# Refining a nanobody against a bacterial transposase

The target is "Transposase and inactivated derivative" from Gammaproteobacteria, or possibly one domain of it.

Target sequence: MDNFKNTDFNALARSQTSIQMKMRLLALAHFQDGKSRTQISQFLKVSRTSVNKWVHVYLTEGLAGLQEKPRTGSTHIY

Starting nanobody, numbered sequentially along the chain: QVQLAETGGGLVQPGGARTLSCAASESSVSRYVMGWYRQAPGKPRELVAEIYRSGDLDYGDSLKGRFTISRDNAANTVNLQMNNLAPEDTALYYCNAIALRRGTIQPYWGQGTQVTVSS

Computed backbone of the complex, before any changes:
């Protein structure tokens, strides 16, 4: 079923040590707030191609597609 | 739950034009970020165009200028006008609706409509 559960992308981003993973999760946080891909690229100073890739992967594969480690409850990967 | 049905595909000659339409049922297109994606054989699915609830637009990286997305709230459809088509535009074109609710990003996909540009 559904990789699109309620997700606090900002909290997940704060818990990551990888800058790449932080940027991907922050892009999705902005997308969740209704920002366009162009706006996201401007806010984060990343290419629109990167934003398109990250949003696309999320829309097709959910969190798993962003290469997040599952688990974890608790502590959570977030 | 929104249900999406694409129409308007078919065979087109190079240089030609075609309009794809996506009809939504069970919910209004105005509630979603609406978009069109395409997938050519052996390639990943890619964004063609997207229209946000604000009316802001995004287009795929190489498609700007030839393709135009629009939303018709009265007809409850989202349309993709494609101009100057070339064989590389041959693909299965999917309508997409994204519900952005507090805490979720929920996509819904149509079944796709084939556009074939023959040389």
């Amino acid at each position: 079923m559904d990789n699109f559960k309620n997700t606090d992308f900002n909290a997940l981003a704060r818990s990551q040590t990888s800058i790449q993973m932080k940027m991907r999760l922050l892009a999705l946080a902005h997308f969740q707030d209704g920002k366009s891909r162009t706006q996201i690229s401007q806010f984060l100073k990343v290419s629109r191609t990167s934003v398109n890739k990250w949003v696309h992967v999320y829309l097709t594969e959910g969190l798993a597609g962003l290469q997040e480690k599952p688990r974890t409850g608790s502590t959570h990967i977030y | 739950q929104v249900q999406l049905a694409e129409t308007g595909g078919g065979l087109v000659q190079p240089g030609g034009a075609r309009t794809l339409s996506c009809a939504a049922s069970e919910s209004s297109v105005s509630r979603y970020v609406m978009g069109w994606y395409r997938q050519a054989p052996g390639k990943p699915r890619e964004l063609v165009a997207e229209i946000y609830r604000s009316g802001d637009l995004d287009y795929g990286d190489s498609l700007k200028g030839r393709f135009t997305i629009s939303r018709d709230n009265a007809a409850n459809t989202v349309n993709l006008q494609m101009n100057n088509l070339a064989p590389e535009d041959t693909a299965l074109y999917y309508c997409n609706a994204i519900a952005l609710r507090r805490g979720t990003i929920q996509p819904y996909w149509g079944q796709g409509t084939q556009v074939t540009v023959s040389s």

Every structure here, like every gain, loss or tie in binding, is a computational estimate rather than a measurement.

## Trial 1: D56V, Y59Q, I105F

The starting nanobody is our first reference, the design to beat. In its CDR2 loop, Asp56 grazes target Gln39 and the Tyr59 backbone hydrogen-bonds to target Arg48. In CDR3, Ile105 rests against target Phe9, Phe31, Gln32 and Tyr58.

With D56V, Y59Q and I105F together, predicted binding suffers badly, so the reference stands. No reliable bound arrangement emerges, and we cannot tell which swap is responsible.

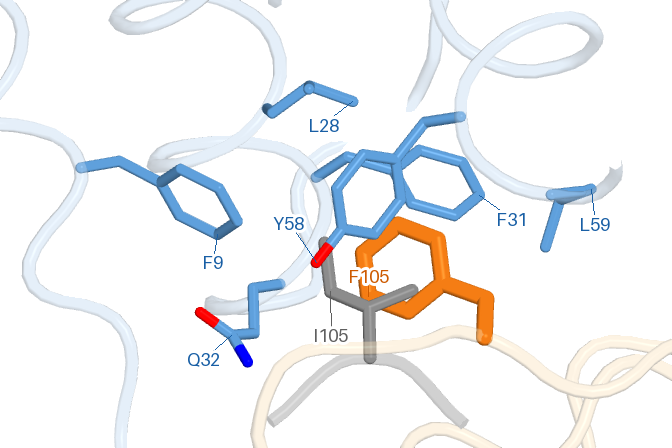
I105F is shown near target Phe9, Phe31 and Tyr58, with the old side chain gray, the new one orange and target residues blue. Only one of the repeated predictions is pictured each time, with dashes for its possible hydrogen bonds; the text counts only contacts that most of the models share.

## Trial 2: D56W

This swap puts a bulky tryptophan in place of binder Asp56, which only brushes target Gln39.

Against the reference, D56W is predicted to bind far worse and is dropped. The binder again has no dependable placement. So faint a contact does not explain the loss, but it warns us that a peripheral residue can still matter.

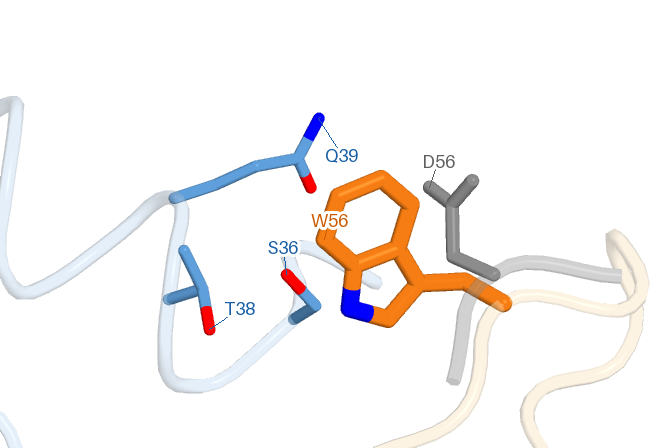
D56W is shown beside target Ser36, Thr38 and Gln39.

## Trial 3: T104H, Q106W

Both swaps bring aromatic rings into CDR3, where Thr104 lies against target Asn6 and Gln106 against target Phe4.

Their computed effect on binding is unfavorable, and neither is kept. Trp106 still meets target Phe4, while His104 only skims target Phe4, Lys5, Asn6 and Gln32. Looser packing at 104 may contribute, though the tryptophan could also be at fault.

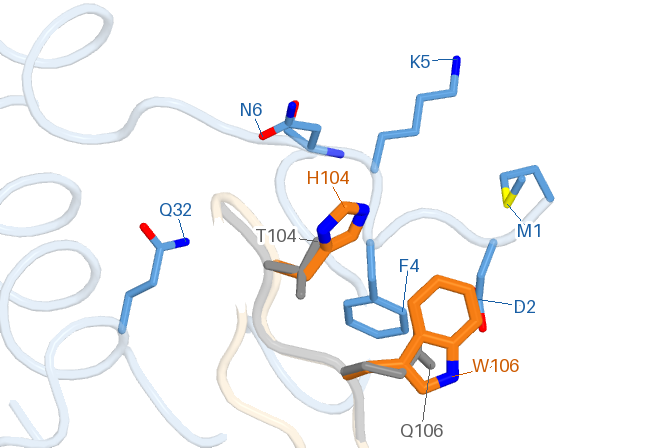
T104H and Q106W are shown with target Phe4, Lys5, Asn6 and Gln32.

## Trial 4: G103Y, T104I

Binder Gly103, in CDR3, hydrogen-bonds through its backbone to target Gln32 and the backbone of target Thr7. Its neighbor Thr104 touches target Asn6.

Adding G103Y and T104I is expected to tighten binding, and this design becomes the reference. Tyr103 keeps the backbone bonds and adds packing against target Asn6, Thr7 and Asp8, while Ile104 stays against Asn6. Covering more target surface plausibly helps, but neither swap can be credited alone.

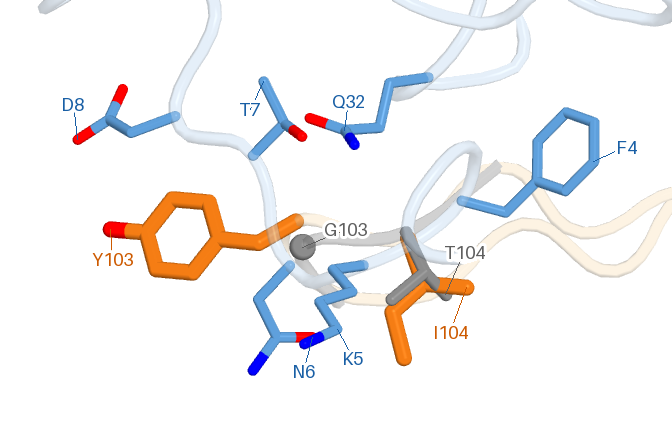
G103Y and T104I are shown with target Asn6, Thr7, Asp8 and Gln32.

## Trial 5: L100V

Leu100, in CDR3, leans on target Phe31, and this swap shortens it while keeping it hydrophobic.

With L100V, predicted binding is essentially unaffected, so the reference keeps leucine. Val100 reaches target Phe31 and also Gln32, suggesting that either aliphatic shape serves this patch.

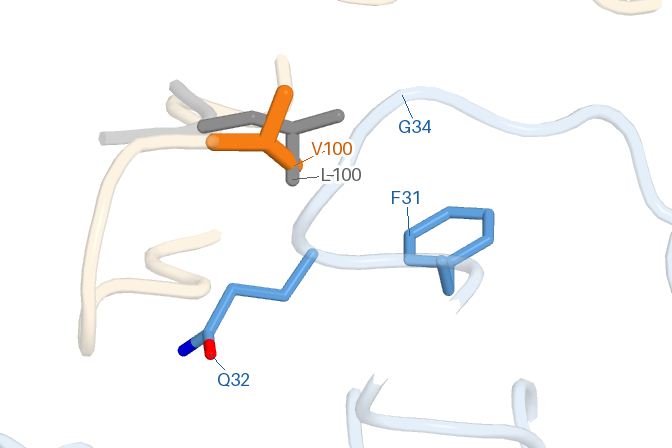
L100V is shown near target Phe31, Gln32 and Gly34.

## Trial 6: D58I, L100F, Y103R

Asp58, in CDR2, forms a salt bridge with target Arg48 and hydrogen-bonds to target Thr38 and the backbone of Arg37 and Thr38. Binder Leu100 touches target Phe31, and binder Tyr103 covers target Asn6 through Asp8.

Compared with the reference, the variant is predicted to be far worse and is discarded. Ile58 merely touches target Ser36, and binder Tyr52 loses contact with target Lys35. Phe100 meets target Phe31 and Gln32, while Arg103 gains a salt bridge to target Asp8. The likeliest cost is the lost polar network at 58, which a hydrocarbon side chain cannot rebuild, though that swap is not isolated.

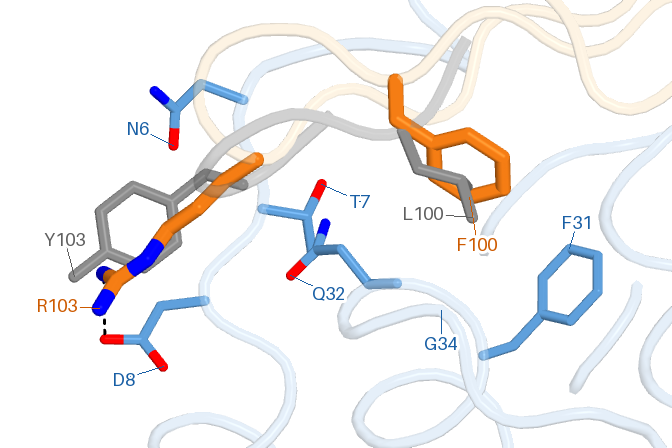
Y103R and L100F are shown with target Asn6, Thr7, Asp8, Phe31 and Gln32.

## Trial 7: Y52L, R53Q, R102W

Tyr52, in CDR2, lies against target Phe31, Lys35 and Ser36 and hydrogen-bonds to the target's Arg37 backbone. Binder Arg53 (CDR2) and Arg102 (CDR3) have no lasting partners on the target.

The modelled effect of these swaps on binding is unfavorable, leaving the reference unchanged. Leu52 loses target Phe31 and the hydrogen bond, although binder Glu50 now touches Phe31 and binder Asp61 presses on target Thr49. Gln53 stays unengaged, and Trp102 grazes target Asn6. Tyrosine's reach and hydroxyl are probably missed, but removing the arginines may matter too.

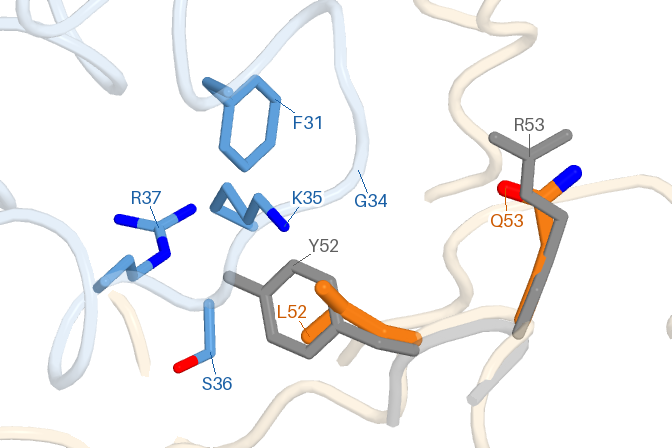
Y52L and R53Q are shown near target Phe31, Lys35, Ser36 and Arg37.

## Trial 8: I105L

In the reference, binder Ile105 occupies a largely hydrophobic patch formed by target Phe9, Leu28, Phe31, Gln32 and Tyr58.

Introducing I105L is expected to make little difference to binding, and it is not adopted. Leu105 keeps all those neighbors except Leu28, and the backbone bond to target Gln32 passes from binder Tyr103 to Ile104. The patch seems to accept different branching at the same size.

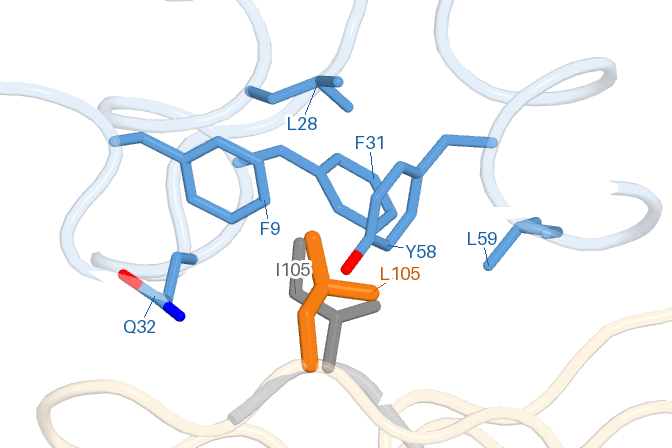
I105L is shown among target Phe9, Leu28, Phe31, Gln32 and Tyr58.

## Trial 9: Y52T, I98M, Y103W

Binder Tyr52 spans target Phe31 and Lys35 through Arg37. In CDR3, Ile98 touches target Phe31 and Leu59, and Tyr103 lies along target Asn6 through Asp8.

Under these swaps, predicted binding suffers heavily, and the reference holds. Thr52 retains only target Ser36, and Met98 only target Leu59, which binder Pro107 no longer reaches. Trp103 keeps its packing but loses the bond to target Gln32. Withdrawing from Phe31 at both 52 and 98 is a plausible cause, though the swaps cannot be separated.

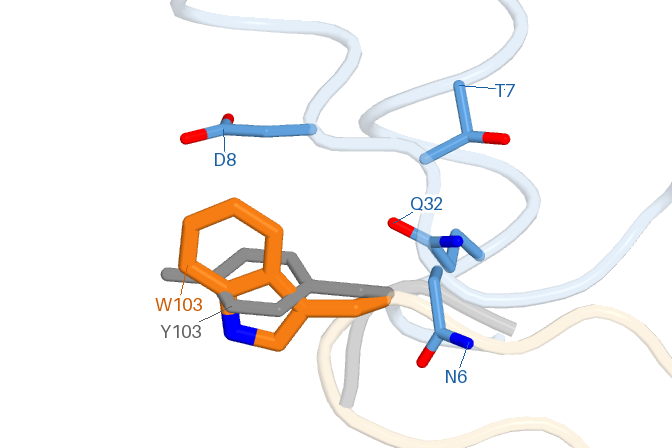
Y103W is shown with target Asn6, Thr7, Asp8 and Gln32.

## Trial 10: Y103N

A small amide replaces the ring of binder Tyr103, which covers target Asn6, Thr7 and Asp8.

Set against the reference, Y103N is predicted to be about equivalent, so tyrosine stays. Asn103 preserves the packing and backbone bonds and adds a hydrogen bond to target Asn6. An aromatic ring appears unnecessary here.

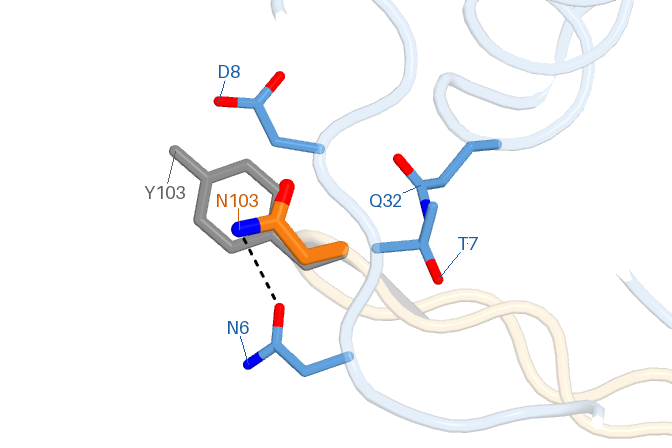
Y103N is shown beside target Asn6, Thr7, Asp8 and Gln32.

## Trial 11: Q106R

Binder Gln106 rests on target Phe4, and this swap makes it longer and positively charged.

The computed effect of Q106R is favorable for binding, giving a new reference. Arg106 still lies against target Phe4, now hydrogen-bonds to its backbone, and forms a salt bridge with target Asp2. Arginine probably suits this spot because its hydrocarbon stem can pack while its charged tip reaches polar partners.

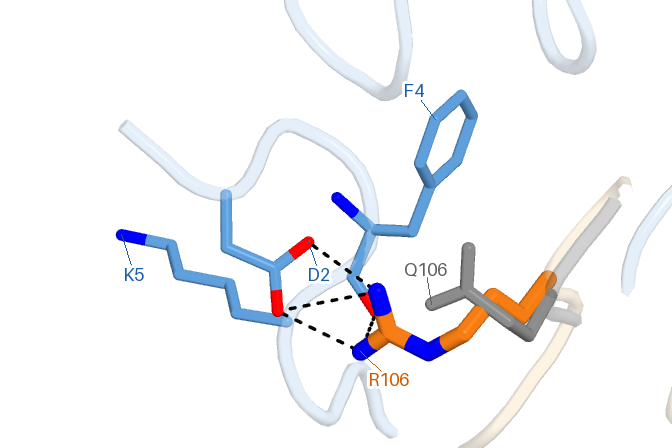
Q106R is shown with target Asp2, Phe4 and Lys5.

## Trial 12: Y103R, I105V, R106L

Within CDR3, Tyr103 covers target Asn6 through Asp8, Ile105 fills the hydrophobic patch, and Arg106 engages target Asp2 and Phe4.

Making these swaps is expected to weaken binding greatly, and none is kept. Leu106 retains only packing with target Phe4, and Val105 loses target Phe9 and Leu28. Arg103 bridges to target Asp8 and trades its backbone bond with Gln32 for one with Asn6, while binder Ile104 shifts toward target Lys5. The losses at 105 and 106 may outweigh the new salt bridge.

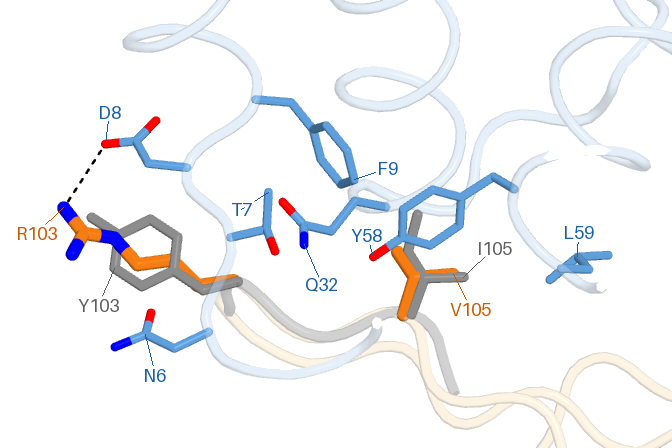
Y103R and I105V are shown near target Asn6, Asp8, Phe9, Gln32 and Tyr58.

## Trial 13: R106G

This swap removes the side chain with which binder Arg106 holds target Asp2 and Phe4.

With R106G, modelled binding suffers severely, so arginine remains. The complex has no trustworthy geometry to inspect. Lost contacts are the likely reason, perhaps compounded by glycine making the loop more flexible.

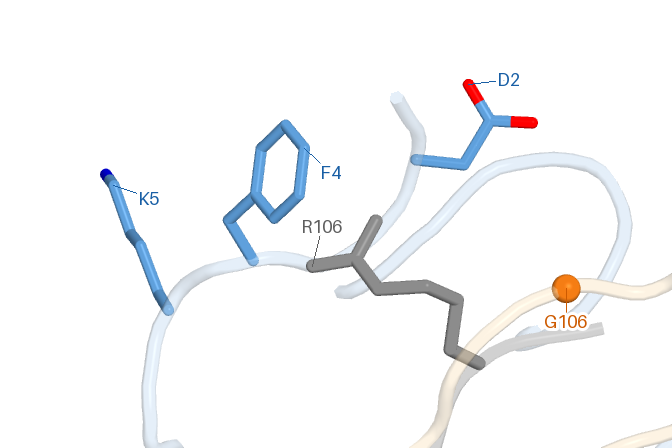
R106G is shown beside target Asp2, Phe4 and Lys5.

## Trial 14: L100V, Y103L, I105L

In CDR3, Leu100 touches target Phe31, Tyr103 lies along target Asn6 through Asp8, and Ile105 sits in the patch around target Phe9 and Tyr58.

Relative to the reference, this combination is predicted to bind better and takes its place. Val100 adds contact with target Gln32, and Leu105 gives up target Leu28. Leu103 touches target Asn6 and Asp8 with its backbone bonds intact. Binder Ile104 leaves target Asn6 and gains a backbone bond to Gln32.

L100V and I105L were each neutral on an earlier reference, and Y103L is untested alone. The gain could therefore come from Leu103 or from the swaps jointly settling the loop against target Gln32.

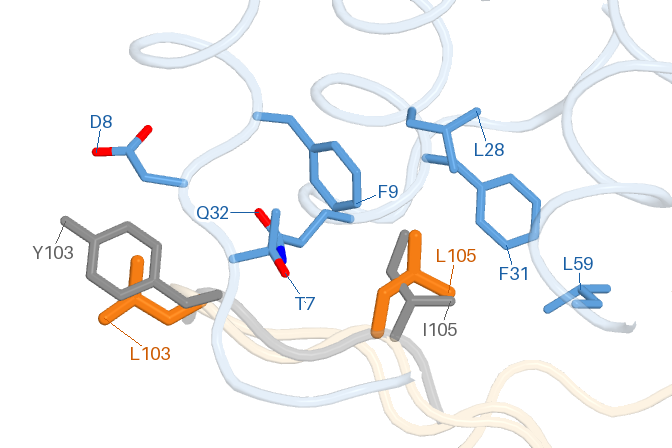
I105L and Y103L are shown with target Thr7, Asp8, Phe9, Phe31 and Gln32.

## Trial 15: D56I, L105I, P107S

Binder Asp56 lightly touches target Ser36 and Gln39. In CDR3, Leu105 occupies the hydrophobic patch and Pro107 rests against target Phe4 and Leu59.

The predicted effect on binding is strongly unfavorable, and the swaps are rejected. No convincing complex results. Isoleucine was already tolerated at 105, so suspicion falls on losing Asp56, as in trial 2, or the rigid proline.

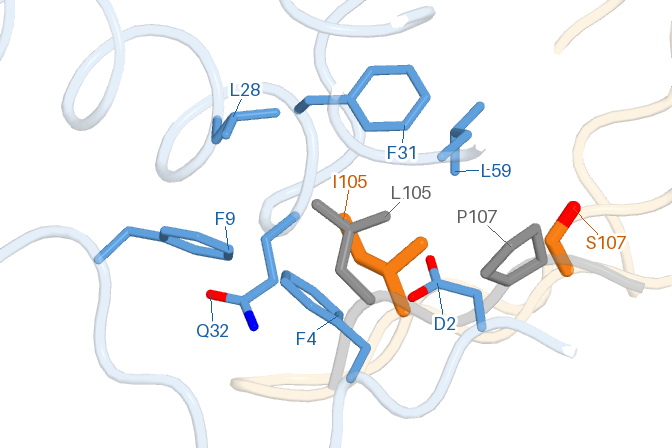
L105I and P107S are shown near target Phe4, Phe9, Phe31 and Leu59.

## Trial 16: D58M

Uncharged methionine replaces binder Asp58, which ties together target Arg37, Thr38 and Arg48.

Putting D58M into the binder is expected to make binding much weaker, so the reference is retained. The variant cannot be placed on the target with confidence. Because this swap comes alone, it strengthens the inference from trial 6 that the carboxylate's salt bridge and hydrogen bonds anchor CDR2.

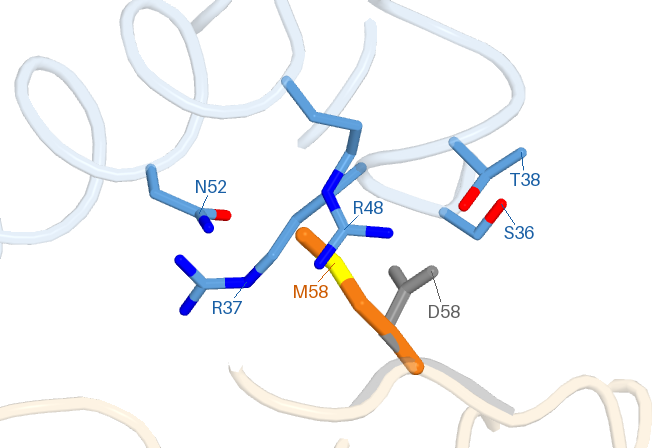
D58M, laid onto the earlier design's pose, is shown with target Arg37, Thr38 and Arg48.

## The final design and what the target wants

The best design is that of trial 14. It carries L100V, G103L, T104I, I105L and Q106R relative to the starting nanobody, and is predicted to bind far better, with a confidently modelled interface.

Final sequence: QVQLAETGGGLVQPGGARTLSCAASESSVSRYVMGWYRQAPGKPRELVAEIYRSGDLDYGDSLKGRFTISRDNAANTVNLQMNNLAPEDTALYYCNAIAVRRLILRPYWGQGTQVTVSS

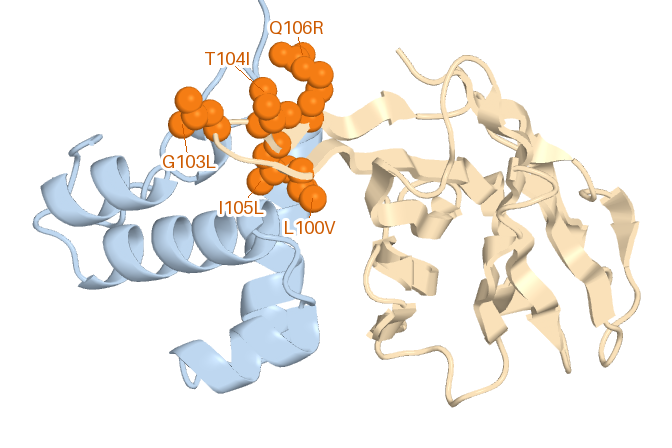
The whole final complex is shown with the target pale blue, the binder pale orange and side chains that differ from the start as orange spheres.

Around target Arg37 and Arg48, the predictions favor acidic and hydrogen-bonding partners. Binder Asp58 has the clearest support, with Tyr52 apparently linking this region to target Phe31. Binder Glu50 and Asp61 add salt bridges, and binder Tyr37 and Leu47 also meet target Arg37, though none of these four was varied.

In CDR3, the predictions favor hydrophobic side chains over target Phe9, Phe31, Tyr58 and Leu59: isoleucine at 98, valine or leucine at 100, leucine or isoleucine at 105, and proline at 107. Position 103 accepts tyrosine, asparagine or leucine alongside Ile104, with its backbone bonded to target Thr7. At 106, arginine is preferred, facing target Asp2 and Phe4.

The predictions argue most directly against hydrophobic replacements for binder Asp56 or Asp58 and against stripping Arg106 of its side chain. Shrinking Tyr52 also looks costly, though that evidence comes only from combined swaps.